Engineer: What makes this site hard to bind? The target is the cytotoxic translational repressor of a toxin-antitoxin stability system from Pseudomonadota, and the binder is a nanobody.

Analyst: The surface is mixed. A greasy strand offers backbone hydrogen-bonding groups, and beside it lie helices carrying both basic and acidic side chains. A binder must fill the greasy part, satisfy the exposed backbone and place each charge opposite its partner.

Engineer: Here are the starting sequences, numbered sequentially along each chain.
Target: MTWTVILTGRAYKQLKKLPTTIQDLADAAIHDLEAAGPKPMGWDVRKTGDDEYRLRLTYRYRMRYRVVGGQLQIEVFYLGHRKDAYR
Starting nanobody: QVKLEESGGGLVQAGGSLRLSCAASERIHRTATMAWFRQAPGAEREFVAVIRWRDSSTYYADSVKGRFTISRDNAKVTVYLQMNNLKREDTAVYFCAVAFTSSLLRGPSYYHYWGQGTQVTVSS

Predicted starting complex, target first:
């Protein structure tokens, strides 16, 4: 495990409100981010800005995160429905 | 927000034991970790032990390894610190904290919510 993945308080609250199957996918994605960094194989990931990324959990649900401070740290700041992901 | 409430502190003779408890106000998701820190008067807050909620993996400060055990009860949403063979240098206010990460982090700045602390005093 080479990357530290931390959720913001908002993202943590969002995670707890997701359907259980989506929470399981988010957990799997977090594990793969920890192992491989911001572009883990097997996930649909798109760079959305300077050090910002969007990962597709399903056709409806997204995880957004950023690489923090050039260190091996990722901050997940959004977990929720795709229609609200960029607001 | 997660509220944390520590209990179980007190006065104990050197060589004795105490068990601290930290109850959380709501269910802890498996993506979180919980930790104990301590602070003696005039000192910086010092890492003691951490537990990952997902799988109960743990890590300990060298100063407490072999004497302290962190554990959890998922049903009661409670983290424990069993402290054995207590020494005078273990005297401190002990704080429970939570971070929203599966990494076993030792830095206090990673932790989002903190309890109010419980005093542990070890007499000679």
How does the starting nanobody meet the target?

Analyst: CDR1 and CDR2 handle the helices: binder E26 pairs with target K16, binder R30 with target D24 and D27, and binder R54 with target D27, while binder H29 covers target Y12, L15 and K16. CDR3 handles the strand, where binder F100, T101, L105 and Y110 sit around target T4 to L7. All of this is computed, not measured: each edit's effect is read from how favourably a structure prediction model rates the interface, and the poses are models too.

Engineer: Take F100L/S103L first. Both are in CDR3: F100 lies against target L7, G9 and Y12, and S103 sits lightly near target W3, T4, V5 and E34. What does this variant do?

Analyst: It is predicted to bind much worse, and the parent sequence stays as it is. The model gives no pose reliable enough to compare contacts. Losing the aromatic ring at 100 may contribute, but the two edits are not separated.

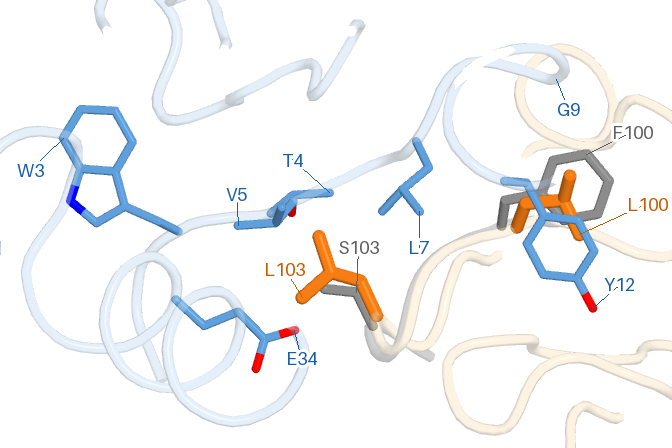
F100L and S103L laid onto the earlier design's pose, with the old side chains in gray, the new ones in orange and target residues W3, T4, V5, L7, G9, Y12 and E34 in blue. The close-ups each come from a single predicted structure, whose polar contacts are dashed; the text follows the consensus of the predictions, so the two can differ.

Engineer: Next, R54K/F100Y. One edit keeps the positive charge facing target D27, and the other keeps the ring and adds a hydroxyl.

Analyst: This variant comes out behind in the prediction, so the parent sequence is unchanged. Y100 keeps every listed contact of F100, including the backbone pairing with target L7. K54, however, has no steady partner where R54 had a salt bridge to target D27. That loss may matter, though a polar hydroxyl in a greasy spot could also cost something.

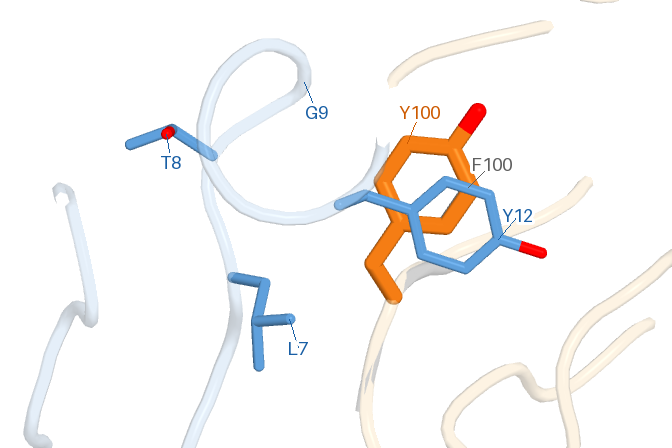
F100Y beside target residues L7, T8, G9 and Y12.

Engineer: Now T31L/S103Q. T31 in CDR1 rests on target L15, and S103 is the lightly placed CDR3 serine again.

Analyst: Predicted affinity rises by a large margin, and both edits are carried forward. L31 still rests on target L15, now with a larger greasy side chain. The Q103 side chain hydrogen-bonds to the backbone of target W3 and V5 and lies against target E34. A longer polar side chain plausibly suits that exposed backbone, but the pair shares the credit. The gain comes even though R54's salt bridge to target D27 is absent from this model, so that contact alone does not decide the ranking.

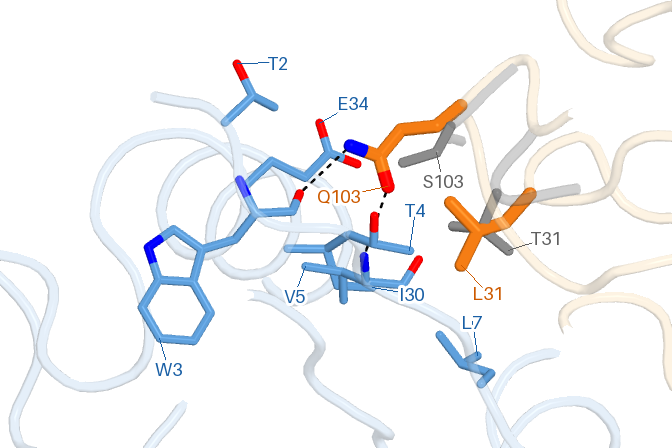
S103Q and T31L beside target residues T2, W3, T4, V5, L7, I30 and E34.

Engineer: With L31 and Q103 in the parent sequence, consider I28T/Y110M. I28 in CDR1 grazes target Y12, while Y110 in CDR3 covers target T4 and I6.

Analyst: Computed binding goes down sharply, and neither edit is kept. T28 grazes target Y12 just as I28 does. M110 keeps target I6 but loses T4, and binder R27 gains a backbone hydrogen bond to target K16 that does not rescue the variant. The lost aromatic ring is a reasonable suspect, not a proven one.

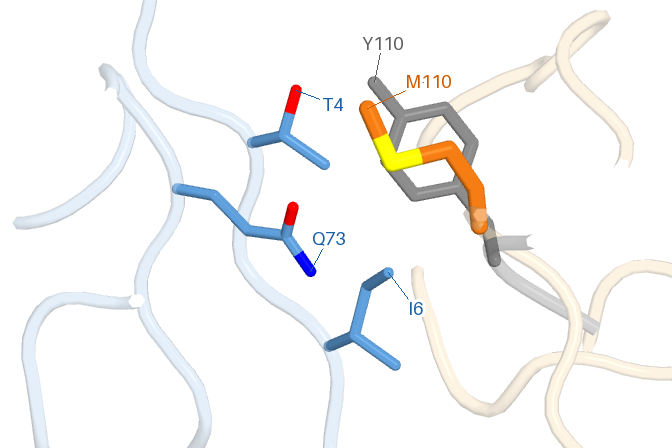
Y110M beside target residues T4, I6 and Q73.

Engineer: Then H112Q on its own. H112, late in CDR3, has only light contact with target I6 and L7.

Analyst: The variant is predicted to bind better, and Q112 joins the parent sequence. Its side chain now hydrogen-bonds to the backbone of target L7, which H112 did not do. As a single edit it earns the credit, and the new polar contact is the likely reason.

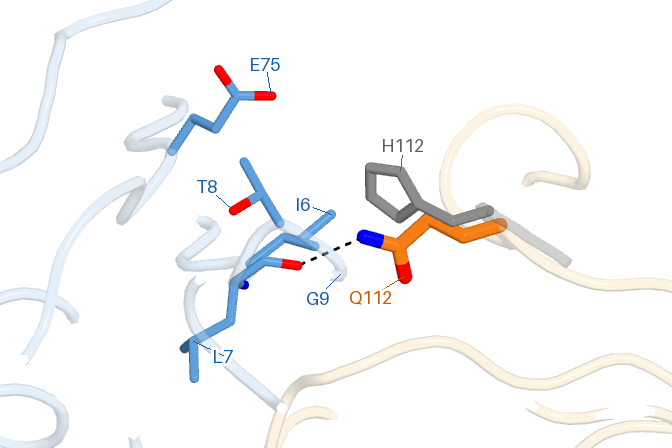
H112Q beside target residues I6, L7, T8, G9 and E75.

Engineer: What about I28L/G107R? Position 28 only grazes target Y12, and G107 in CDR3 has no steady contact.

Analyst: This variant comes out ahead in the prediction, so L28 and R107 are carried forward. The contacts don't say why: L28 touches target Y12 as lightly as before, R107 finds no steady partner, and binder T101 even loses its packing against target I6.

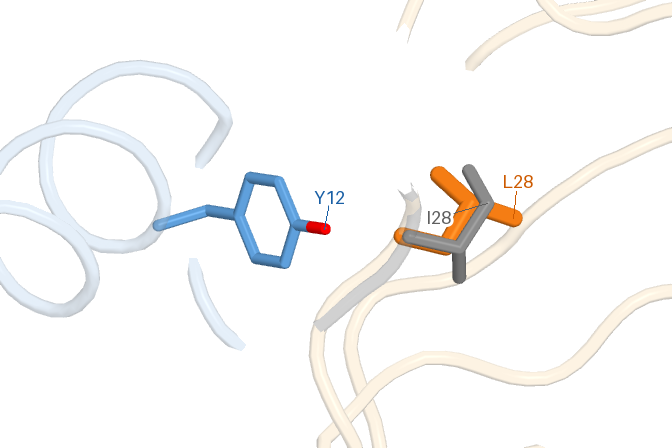
I28L beside target residue Y12.

Engineer: Against that parent sequence, A32S/S109E puts a hydroxyl near target Y12 and a negative charge at a CDR3 position without steady contact.

Analyst: Predicted affinity barely moves, and the parent sequence stands. S32 gains a hydrogen bond to target Y12, while E109 reaches nothing steadily. The extra bond brings no visible benefit here.

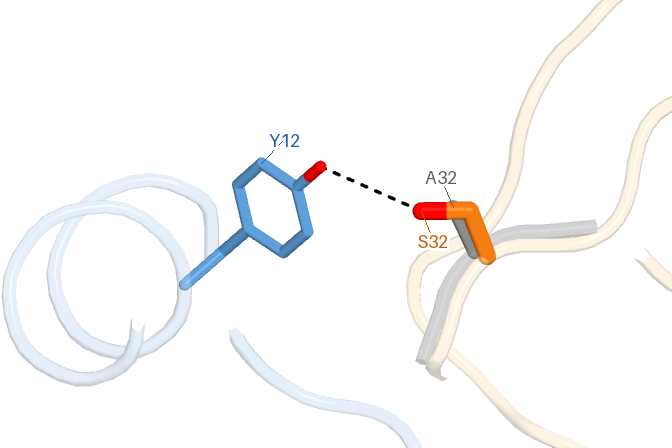
A32S beside target residue Y12.

Engineer: L31G strips the side chain from the CDR1 position that rests on target L15. Does the loop compensate?

Analyst: Not enough: the variant is predicted to bind worse and is set aside. G31 only brushes target Y12 and L15. Binder R30 picks up target Q23 and binder A32 settles on target Y12, but E26 loses its salt bridge to target K16. This is a single edit, so the prediction does favor leucine over glycine here, probably for its greasy bulk.

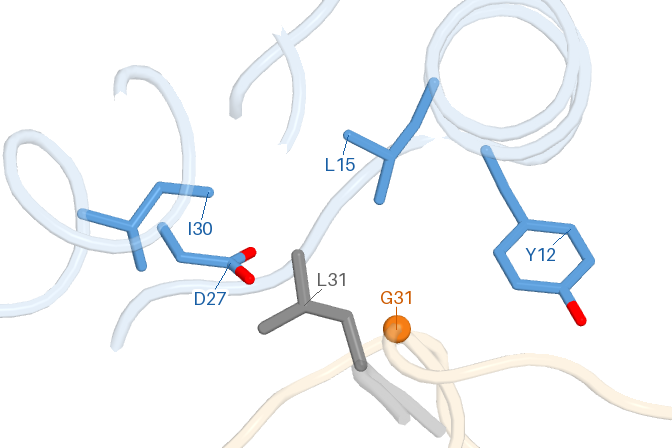
L31G beside target residues Y12, L15, D27 and I30.

Engineer: And A32S without the edit at 109?

Analyst: Computed binding is about level with the parent sequence, which stays. The hydrogen bond from S32 to target Y12 appears again, so even in isolation it adds nothing noticeable. One possible reason is that the serine gives up as much with water as it gains.

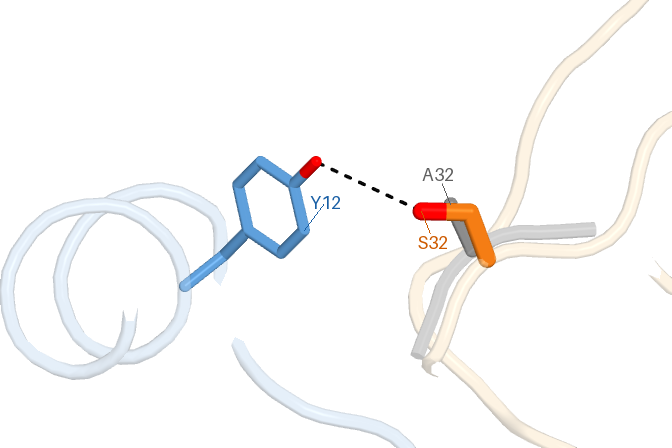
A32S as a single edit, beside target residue Y12.

Engineer: S102G removes a small polar side chain in CDR3 that lies near target E34.

Analyst: No real change is predicted, and the parent sequence is kept. Both S102 and G102 make only slight contact with target E34, so there is little to lose.

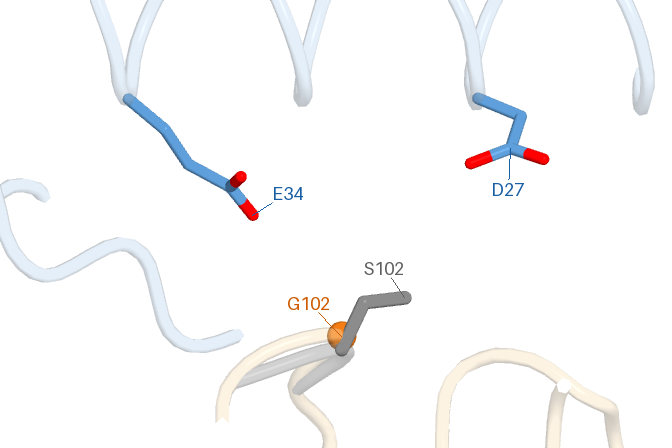
S102G beside target residues D27 and E34.

Engineer: L28F/L31I changes two greasy CDR1 positions into other greasy side chains.

Analyst: The variant ranks level with the parent sequence, which remains in place. F28 still only grazes target Y12. I31 spreads over target L7, Y12, L15 and I30, yet the wider contact brings no predicted gain. Either the surface tolerates different greasy shapes, or the two edits offset each other.

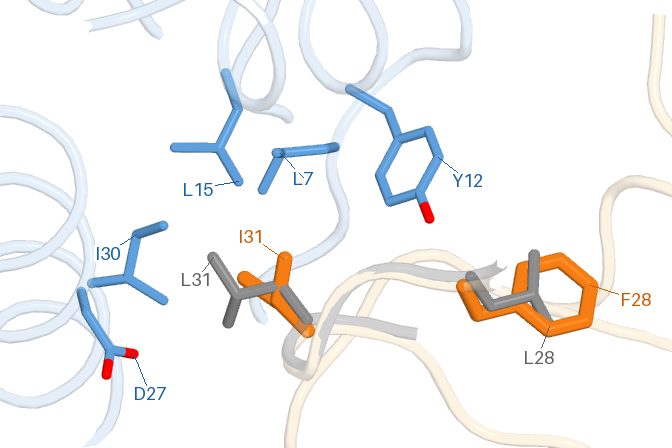
L31I and L28F beside target residues L7, Y12, L15, D27 and I30.

Engineer: R27D/Y113L flips a charge near target K16 and removes a ring that lightly touches target G9.

Analyst: Predicted affinity is essentially unchanged, and neither edit is adopted. The new binder aspartate makes a backbone hydrogen bond to target K16, L113 loses its light contact, and binder T101 regains target I6. A negative charge near a lysine sounds helpful, but no net benefit shows.

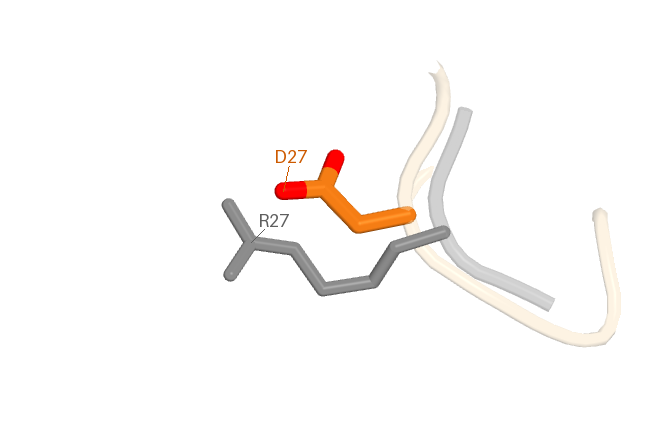
R27D, with no target residue close enough to be drawn.

Engineer: E26D/F100V shortens the acid that pairs with target K16 and shrinks the greasy residue over target L7, G9 and Y12.

Analyst: It is predicted to bind far worse, so the parent sequence holds. D26 keeps only slight contact with target K16, without the salt bridge. V100 keeps its backbone pairing with target L7 but no longer covers G9. Binder H29 also loses target K16, and a new hydrogen bond from binder S102 to target E34 does not compensate. Both shortened side chains are plausible causes.

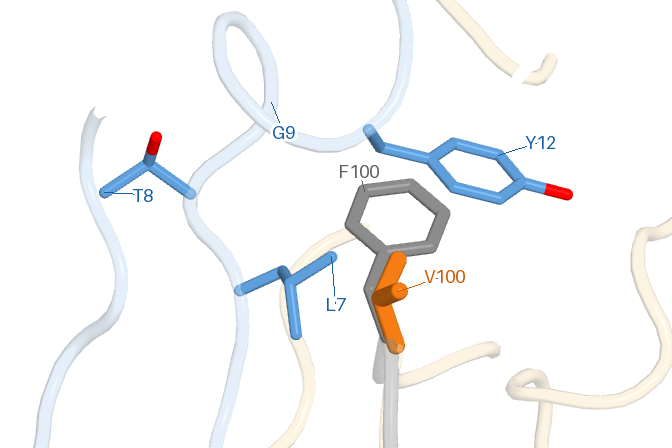
F100V beside target residues L7, T8, G9 and Y12.

Engineer: L28I/Q103S returns both positions to their starting residues, with the other accepted edits still present.

Analyst: Computed binding drops heavily, and the parent sequence keeps L28 and Q103. I28 touches target Y12 as lightly as L28. S103 loses both hydrogen bonds to the target's backbone, and binder Y110 lets go of target T4 and Q73. The missing amide side chain fits the drop better than the quiet change at 28, though the edits are not isolated.

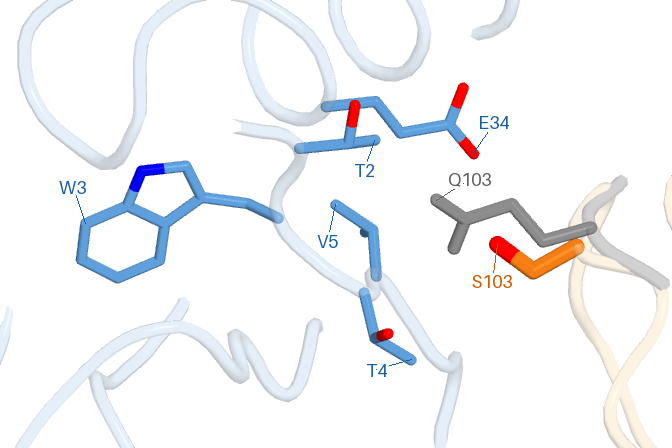
Q103S beside target residues T2, W3, T4, V5 and E34.

Engineer: F100I/Q103Y puts a branched greasy side chain at 100 and a bulky ring at 103.

Analyst: This variant falls far behind in the prediction and is not kept. No reliable pose emerges, so the contacts cannot explain it. I100 lacks the ring and Y103 lacks the amide, and either could be responsible.

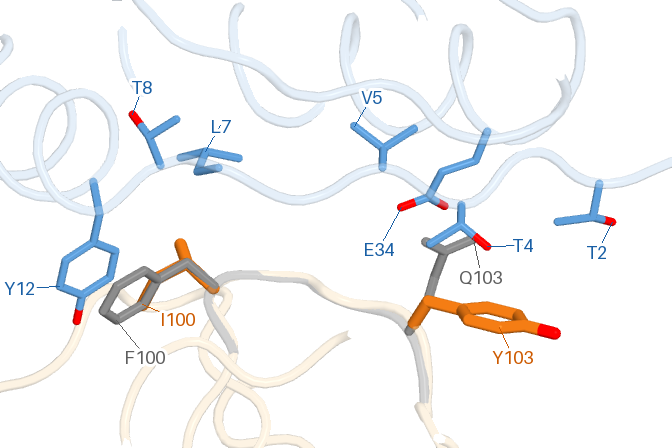
Q103Y and F100I laid onto the earlier design's pose, beside target residues T2, T4, V5, L7, T8, Y12 and E34.

Engineer: Finally, Q103N/Q112A. Asparagine keeps the amide on a shorter side chain, and alanine removes the one at 112.

Analyst: Predicted affinity falls steeply, and the parent sequence stays. N103 only skims target W3, T4 and E34, without the backbone hydrogen bonds, so its shorter reach may be the problem. A112 touches nothing steadily, but Q112 has only light contact in this parent's model, its earlier hydrogen bond to target L7 no longer listed. Binder H29 also loses target K16.

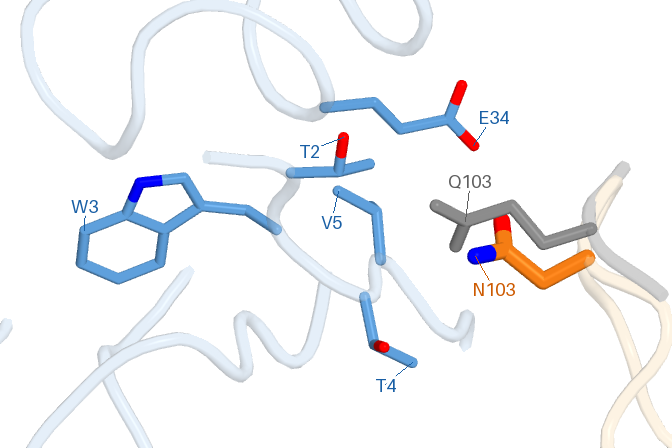
Q103N beside target residues T2, W3, T4, V5 and E34.

Engineer: So which sequence is the overall best?

Analyst: The parent sequence carrying I28L/T31L/S103Q/G107R/H112Q, predicted to bind far better than the start.
Final nanobody: QVKLEESGGGLVQAGGSLRLSCAASERLHRLATMAWFRQAPGAEREFVAVIRWRDSSTYYADSVKGRFTISRDNAKVTVYLQMNNLKREDTAVYFCAVAFTSQLLRRPSYYQYWGQGTQVTVSS

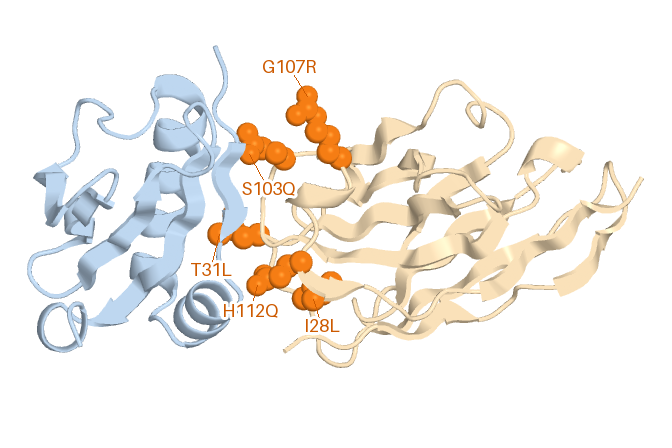
The whole final complex, with the target in pale blue, the binder in pale orange and the side chains that differ from the start as orange spheres.

Engineer: What does this target want from a binder?

Analyst: The predictions favor phenylalanine at 100, over target L7, G9 and Y12. Leucine, tyrosine, valine and isoleucine all fall behind there, though always alongside another edit. At 103 they favor glutamine, which reaches the backbone of target W3 and V5; serine, asparagine and tyrosine rank far lower, again in pairs. Position 31 wants greasy bulk against target L15: leucine clearly beats glycine, and isoleucine looks tolerated.

Around these, keep an aromatic at 110 near target T4 and I6, and glutamine rather than histidine at 112. Keep E26 facing target K16, and R30 and R54 facing target D24 and D27. The evidence for 26, 54 and 110 comes only from paired edits, and R30 is never varied. Positions 32 and 102 look indifferent, and the benefit of I28L/G107R remains unexplained.

What to avoid is trimming the side chains at 31, 100 and 103, or counting every new hydrogen bond as a gain. Whether any of these designs really binds is still unknown.